Client: The target is a CdvA-like coiled-coil domain-containing protein from the TACK group: MSVLNKIKSFFTKLFGTKQSAVGTVVEEKKEMHPLEVKMRELLKEKEIIRAEIENLEKLYDSGSITAMEHDKLMREKINKILEINREIAEIKRQLATEGILV

The starting nanobody, numbered sequentially along its chain, is: QVKLEESGGGLVQAGGSLRLSCAASGRTFGSYRVGWFRQTPGKERELVAAISRSGRGTHYADSVKGRFTISRDNAKSTVYLQMNSLKPEDTAVYYCAAGKFILDEAYWGPGTQVTVSS

Computed backbone of the complex, before any changes:
Amino acid sequence: MSVLNKIKSFFTKLFGTKQSAVGTVVEEKKEMHPLEVKMRELLKEKEIIRAEIENLEKLYDSGSITAMEHDKLMREKINKILEINREIAEIKRQLATEGILV
Amino acid sequence: QVKLEESGGGLVQAGGSLRLSCAASGRTFGSYRVGWFRQTPGKERELVAAISRSGRGTHYADSVKGRFTISRDNAKSTVYLQMNSLKPEDTAVYYCAAGKFILDEAYWGPGTQVTVSS
Repeated sequence: MSVLNKIKSFFTKLFGTKQSAVGTVVEEKKEMHPLEVKMRELLKEKEIIRAEIENLEKLYDSGSITAMEHDKLMREKINKILEINREIAEIKRQLATEGILV
Repeated sequence: QVKLEESGGGLVQAGGSLRLSCAASGRTFGSYRVGWFRQTPGKERELVAAISRSGRGTHYADSVKGRFTISRDNAKSTVYLQMNSLKPEDTAVYYCAAGKFILDEAYWGPGTQVTVSS
């Protein structure tokens, strides 16, 4: 199993069932590692940006925005995803180090 | 189920040009976004250029904008990278990659070496 597949499996486990309401007696993953929480937030932000990119492409394909507007907005969104990916990669490296020590 | 293979790499003098091709086998190539990435030893892969499913939307890294052009021919299941005004800094292994979402590519080619000598 590649290192990437091990990391994917780890993060699938990390983003399992959401806790129900705050303050319930449900004892699922109430205590997450701070890096796991940050990873989850980053992944959510990335999915929002991906949806925005899909909508942006539809607007461009329909002629609703100009090529200049498309280029500017795509650049901004791609740069945000690249930054998120760098943060995720750093978190994965840190979690892998902790997994190796455990 | 998409297999990708790059071609067109090689040795070229600074200021020269190369055209890379990324040929795909498998169904529905037109349903994927495609990107060209490059990597030098010891560094992370970087996005060079990306193209939308239709071929209308394009994106370029600042370091190559104005010099490189990405295009696609969905009937031939092929994506191209025209690289002009090449610089030694462009020396890298170039990969094409495909996916449903930008920067989340599921399929990667084996790479082709581009070497730009001064």

All structures and binding outcomes here are computed predictions, not measurements.

In the first round, is the binder's R53Y with R56K predicted to be a gain-of-affinity change?

Consultant: No, it reduces predicted affinity. Binder R53 forms a salt bridge with target E54, while binder R56 pairs with target D61 and hydrogen-bonds to the backbone of target Y60. The variant has no reliable placement. Tyrosine drops a charge and lysine offers fewer hydrogen bonds, so either could contribute. The starting design remains the template, our best so far.

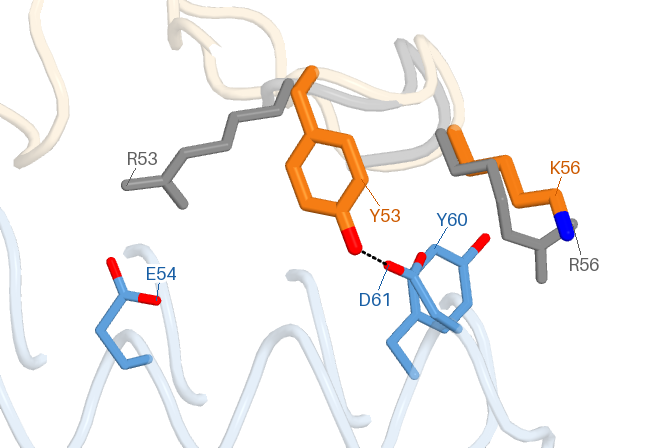
R56K and R53Y are shown near target E54, Y60 and D61, with old side chains gray, new ones orange and target residues blue. Dashes in these pictures mark polar contacts in a single prediction; only those that persist from model to model count as bonds in the text.

Client: True or false: S54Y, H59W and I102N together would outperform the template in modelled binding.

Consultant: False, they would fall far short. In the template, S54 hydrogen-bonds to target D61, H59 rests against target R75 and I78, and I102 meets target I53 and I78. The new arrangement is uncertain, but two larger rings may crowd the interface, and polar asparagine is a poor partner for isoleucines.

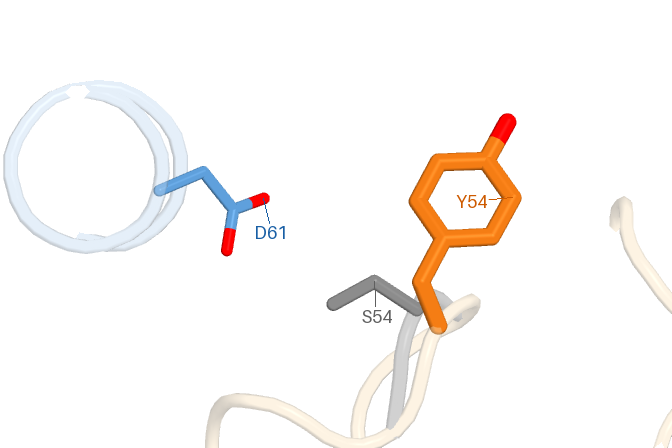
S54Y is overlaid on the template's pose beside target D61.

Client: What is the expected affinity change for R33D with R53S?

Consultant: A large decrease. Binder R33 forms salt bridges with target E54 and E57, and binder R53 shares the first of those glutamates. No dependable complex emerges, plausibly because two positive charges vanish and an aspartate would face an acidic patch.

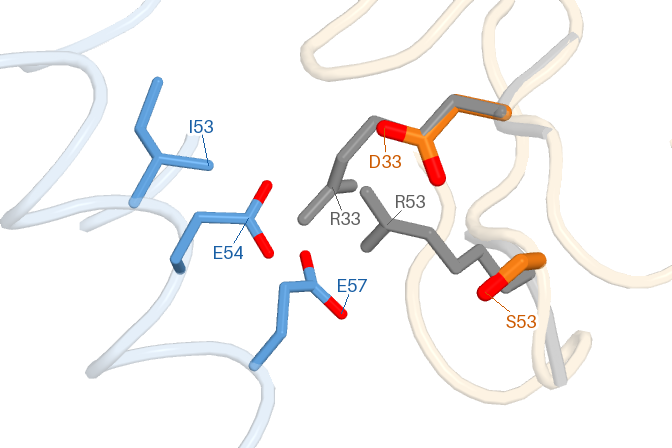
R33D and R53S are overlaid on the template's pose near target I53, E54 and E57.

Client: What happens to binding with G57L and I102R?

Consultant: It is predicted to drop sharply. Binder G57 only grazes target E57, Y60 and H70, and there may be little room for leucine. Arginine at 102 would bring a charge to target I53 and I78. Both are inferences, since the variant's docking is unresolved.

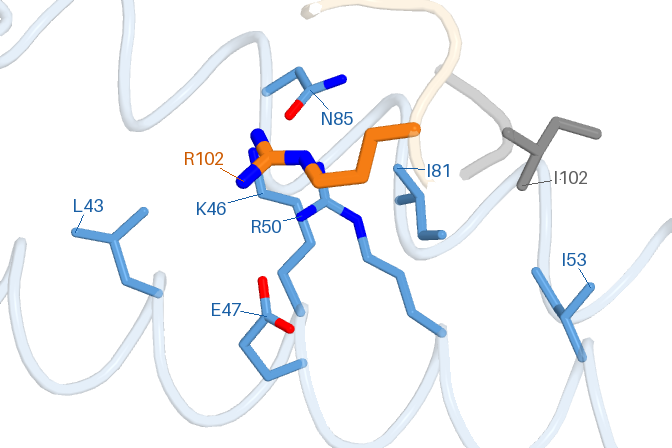
I102R is overlaid on the template's pose among target residues including K46, R50, I53 and I81.

Client: Would G57D, H59L and F101L be a gain or a loss?

Consultant: A large predicted loss. The binder gives up the H59 ring against target R75 and I78, and the F101 ring against target R50. Leucine lacks the flat face that suits arginine, and aspartate might repel target E57, but there is no trustworthy structure to check this against.

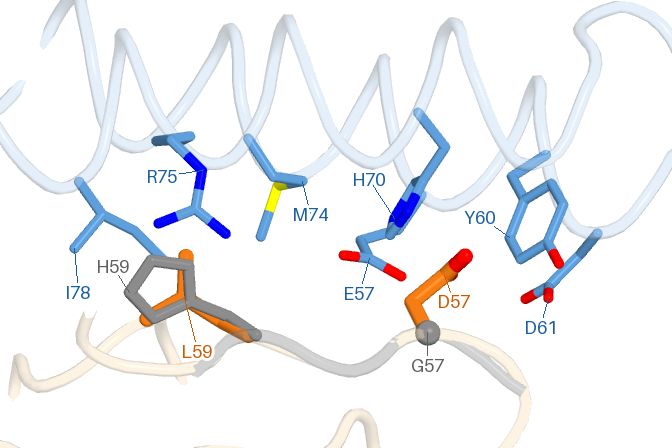
H59L and G57D are overlaid on the template's pose near target E57, Y60, H70, R75 and I78.

Client: In your opinion, does D104R push affinity up or down?

Consultant: Far down, by prediction. Binder D104 lies against target R50 and forms a salt bridge with it. The variant cannot be placed with confidence, but this lone change swaps an attraction for a likely repulsion, suggesting that the position needs its acid.

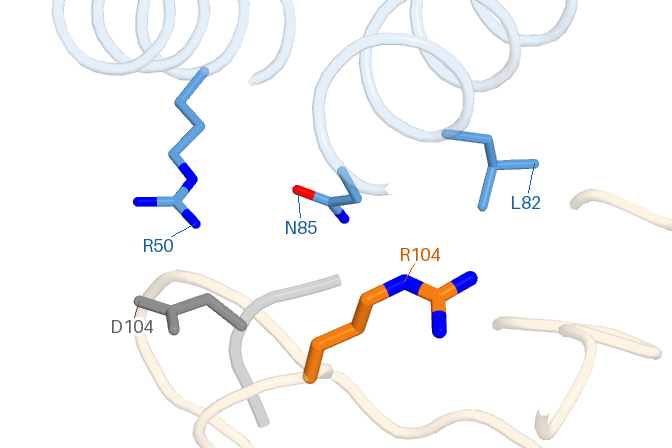
D104R is overlaid on the template's pose near target R50, L82 and N85.

Client: Is R33I with G57L and L103I a gain-of-affinity combination?

Consultant: No, it greatly reduces computed affinity. Isoleucine cannot replace R33's salt bridges to target E54 and E57. Binder L103 nestles against target I81 and L82, where earlier branching may fit badly. With G57L also present and the geometry unsettled, no single change takes the blame.

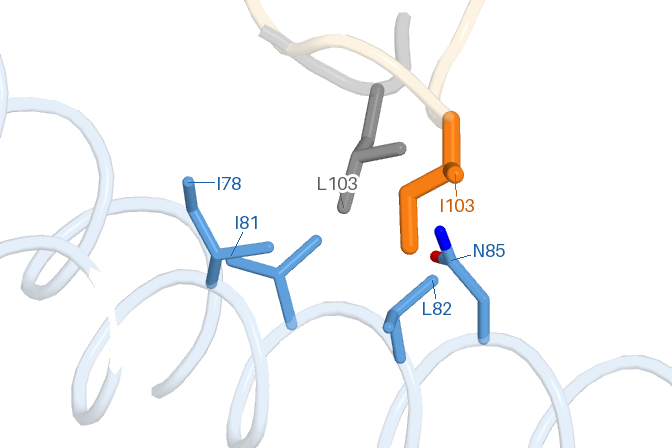
L103I appears with target I78, I81, L82 and N85.

Client: True or false: R33Y, S52Y and H59V would beat the template.

Consultant: False, they are expected to underperform it. Position 33 again loses its charge, small S52 becomes bulky beside target E57, and valine may not reach target R75 and I78 as H59 does. The new contacts are too uncertain to describe.

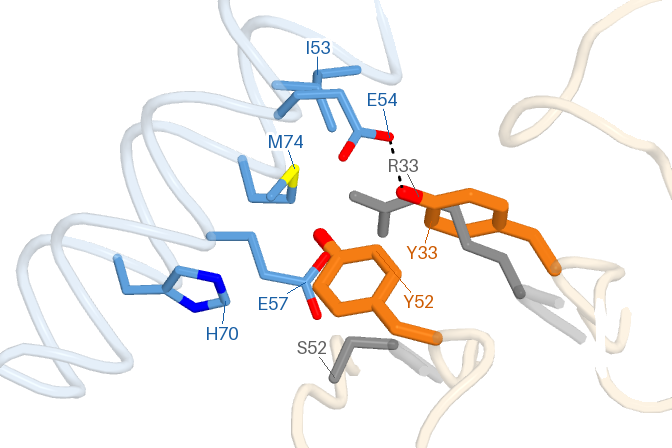
R33Y and S52Y appear with target I53, E54, E57, H70 and M74.

Client: What affinity change is expected for R33K?

Consultant: An increase, so this becomes the template. Lysine keeps the modelled salt bridges to target E54 and E57, supporting the idea that positive charge matters here. It loses arginine's packing against target E57, and binder I102 loses its packing against target I53, so the contacts do not explain the gain.

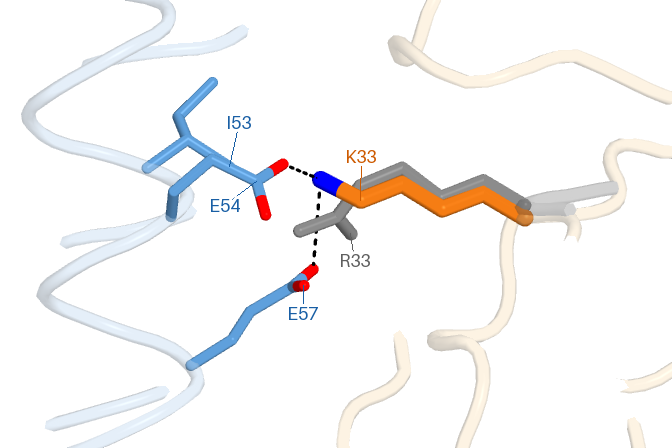
R33K appears with target I53, E54 and E57.

Client: What happens to binding with G30S and K33R?

Consultant: It likely goes down, according to the prediction. Binder position 30 makes no lasting contact either way, and arginine keeps lysine's salt bridges. Elsewhere, binder S54 loses its hydrogen bond to target D61, and binder R56 stops leaning on target Y60. Undoing the previous gain may be explanation enough.

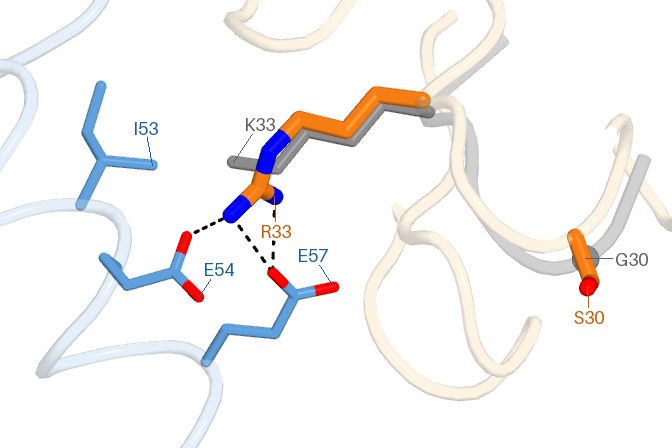
K33R and G30S appear with target I53, E54 and E57.

Client: Would G30S and K33R plus E105D be a gain or a loss?

Consultant: A predicted loss. Binder positions 30 and 105 have no consistent target partner before or after, and 33 still pairs with the glutamates. Binder D104 gains a salt bridge to target K46, but I102 and L103 in the same loop let go of target I78 and L82 respectively, which may offset it.

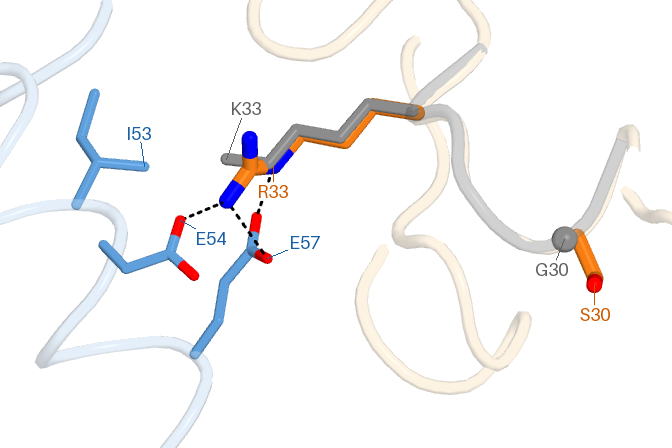
This variant's K33R and G30S are drawn with target I53, E54 and E57.

Client: Does L103V push affinity up or down?

Consultant: Down steeply, in the prediction. Binder L103 covers the hydrophobic target pair I81 and L82, and the valine variant finds no convincing fit. Valine is also hydrophobic but shorter, so this isolated change suggests that leucine's reach and shape matter.

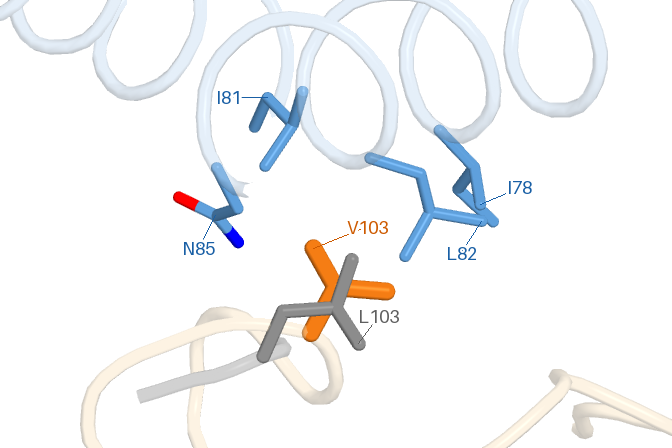
L103V appears with target I78, I81, L82 and N85.

Client: Do R53N, G57I and F101Y make a gain-of-affinity variant?

Consultant: No, predicted affinity falls a long way. Asparagine cannot keep the salt bridge to target E54, isoleucine adds bulk near target Y60 and H70, and tyrosine adds a hydroxyl to the ring beside target R50. How the variant sits is unclear, as is which change costs most.

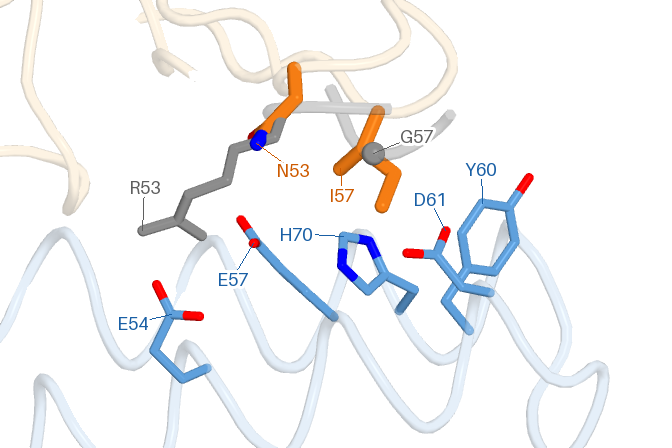
G57I and R53N appear with target E54, E57, Y60, D61 and H70.

Client: True or false: K33R with E105D would outperform the template.

Consultant: False, its modelled binding is far weaker. Binder R33 keeps the salt bridges, D105 gains one to target R50, L47 and L103 reach target I78, and L103's backbone hydrogen-bonds to target N85. Against that, binder R56, I102 and L103 lose their packing on target Y60, I78 and L82 respectively. This mixed exchange does not explain so large a drop.

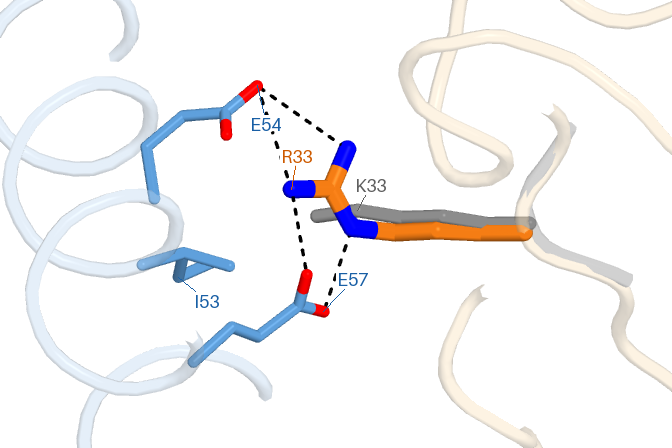
K33R appears with target I53, E54 and E57.

Client: What is the expected affinity change for S52Y with H59Y?

Consultant: A large decrease. Binder Y52 presses against target E57 and M74, where serine only brushes the glutamate, and Y59 keeps histidine's partners, target R75 and I78. However, binder S54 loses its hydrogen bond to target D61, and binder I102 leaves target I78. The larger rings may make their contacts at the expense of others.

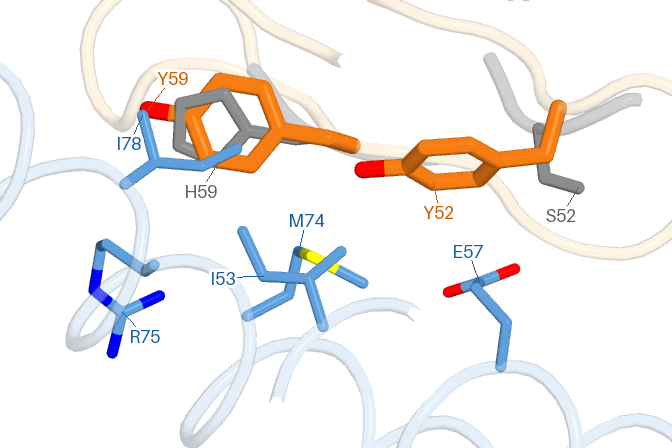
H59Y and S52Y appear with target I53, E57, M74, R75 and I78.

Client: What happens to binding with Y32L, K33R and A106P?

Consultant: It is predicted to go up, and all three enter the template. Binder positions 32 and 106 have no stable target contact before or after, and 33 retains its salt bridges. Binder S52 now rests on target E57, L103's backbone hydrogen-bonds to target N85, and D104 pairs with target K46, though I102 leaves target I78. Since lysine beats arginine when compared alone, Y32L or A106P may help by reshaping the loops.

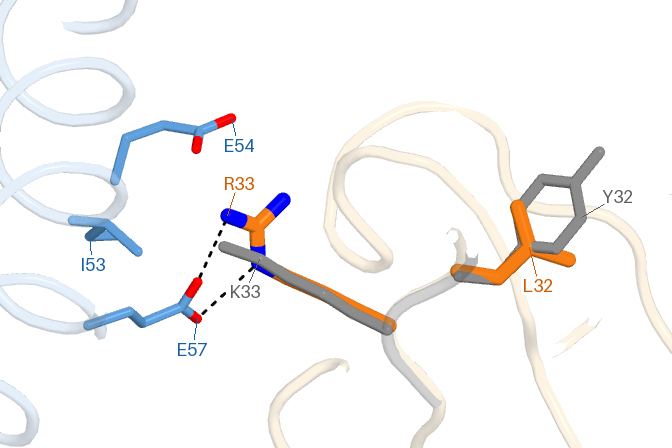
K33R and Y32L appear with target I53, E54 and E57.

Client: Would S52M, F101L and L103I be a gain or a loss?

Consultant: A heavy loss in computed binding. In the template, S52 touches target E57, F101 lies against target R50 and E54, and L103 covers target I81 and L82. The variant's placement is unreliable. Added bulk, a missing ring and altered branching could each spoil the fit.

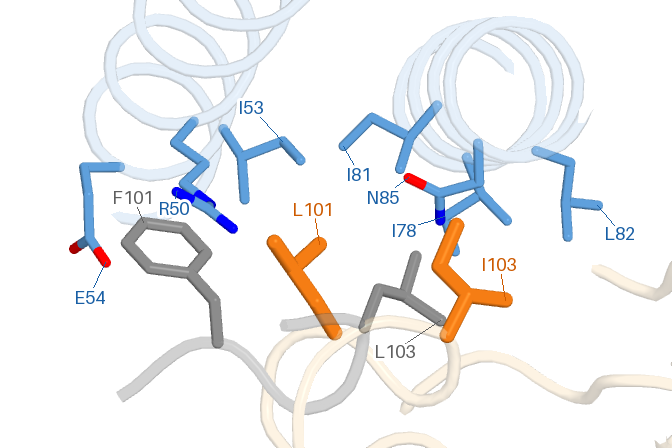
L103I and F101L appear with target residues including R50, E54, I81 and L82.

Client: In your view, do T28A and V34L push affinity up or down?

Consultant: Up, by prediction, and both join the template. Neither CDR1 position holds on to the target, before or after. Yet binder F101 gains packing against target I53 and I81, and L103 trades target L82 for I78, while binder D104 stops packing on target R50 but keeps the salt bridge. One or both changes may indirectly seat CDR3 better on this hydrophobic patch.

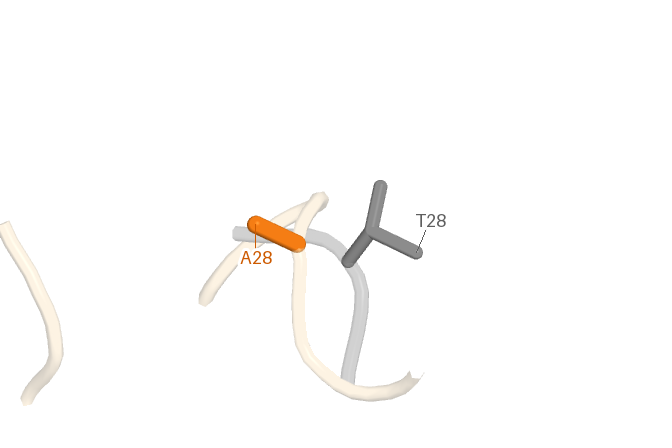
T28A is shown, with no target residue near enough to draw.

Client: Is S52P a gain-of-affinity change?

Consultant: No, it reduces predicted affinity. Proline sits against target E57 as serine does, and binder K65 even gains a salt bridge to target D71, so the contacts offer no explanation. Proline might strain the CDR2 backbone.

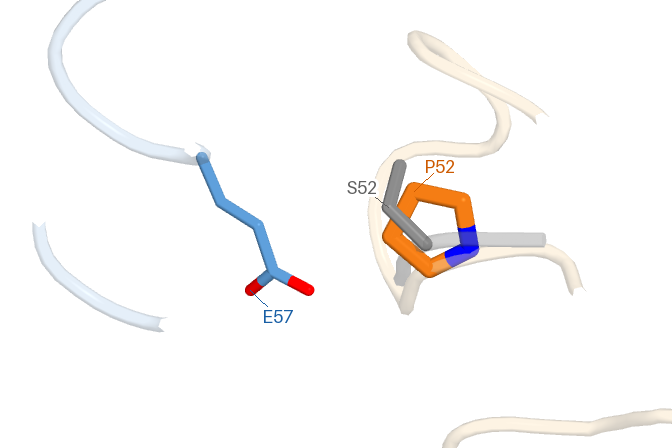
S52P appears beside target E57.

Client: Which design comes out best overall?

Consultant: The one carrying T28A, Y32L, V34L and A106P, with position 33 back at arginine. It is predicted to bind far better than the start: QVKLEESGGGLVQAGGSLRLSCAASGRAFGSLRLGWFRQTPGKERELVAAISRSGRGTHYADSVKGRFTISRDNAKSTVYLQMNSLKPEDTAVYYCAAGKFILDEPYWGPGTQVTVSS

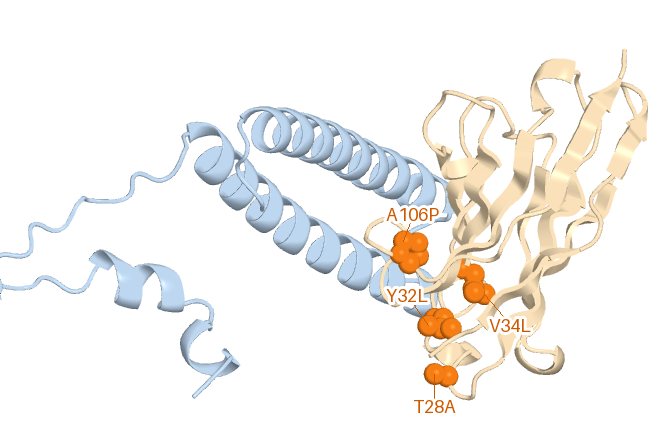
The whole final complex has the target in pale blue, the binder in pale orange and side chains that differ from the start as orange spheres.

Client: What does this target want from a binder?

Consultant: The predictions favor matched charges around a hydrophobic patch on its helices. Target E54, E57 and D61 suit positive side chains at binder 33, 53 and 56, with either lysine or arginine at 33, and small serines at 52 and 54. Binder D104 supplies an acid for target K46 and R50. Target R75 is held by binder H59, D62 and the backbone of binder Y60.

For the patch itself, they favor aromatic F101 against target R50, I53 and I81, and L103 against target I78 and I81, with its backbone bonded to target N85. The changes retained all lie outside the direct contacts and may work by positioning the loops.

They disfavor reversing the charge at binder 104, shortening 103 to valine and putting proline at 52. Removing the positive charges, enlarging 52, 54 or 57, replacing H59 or F101, and making 102 polar also look unfavorable, though that evidence comes only from combined changes.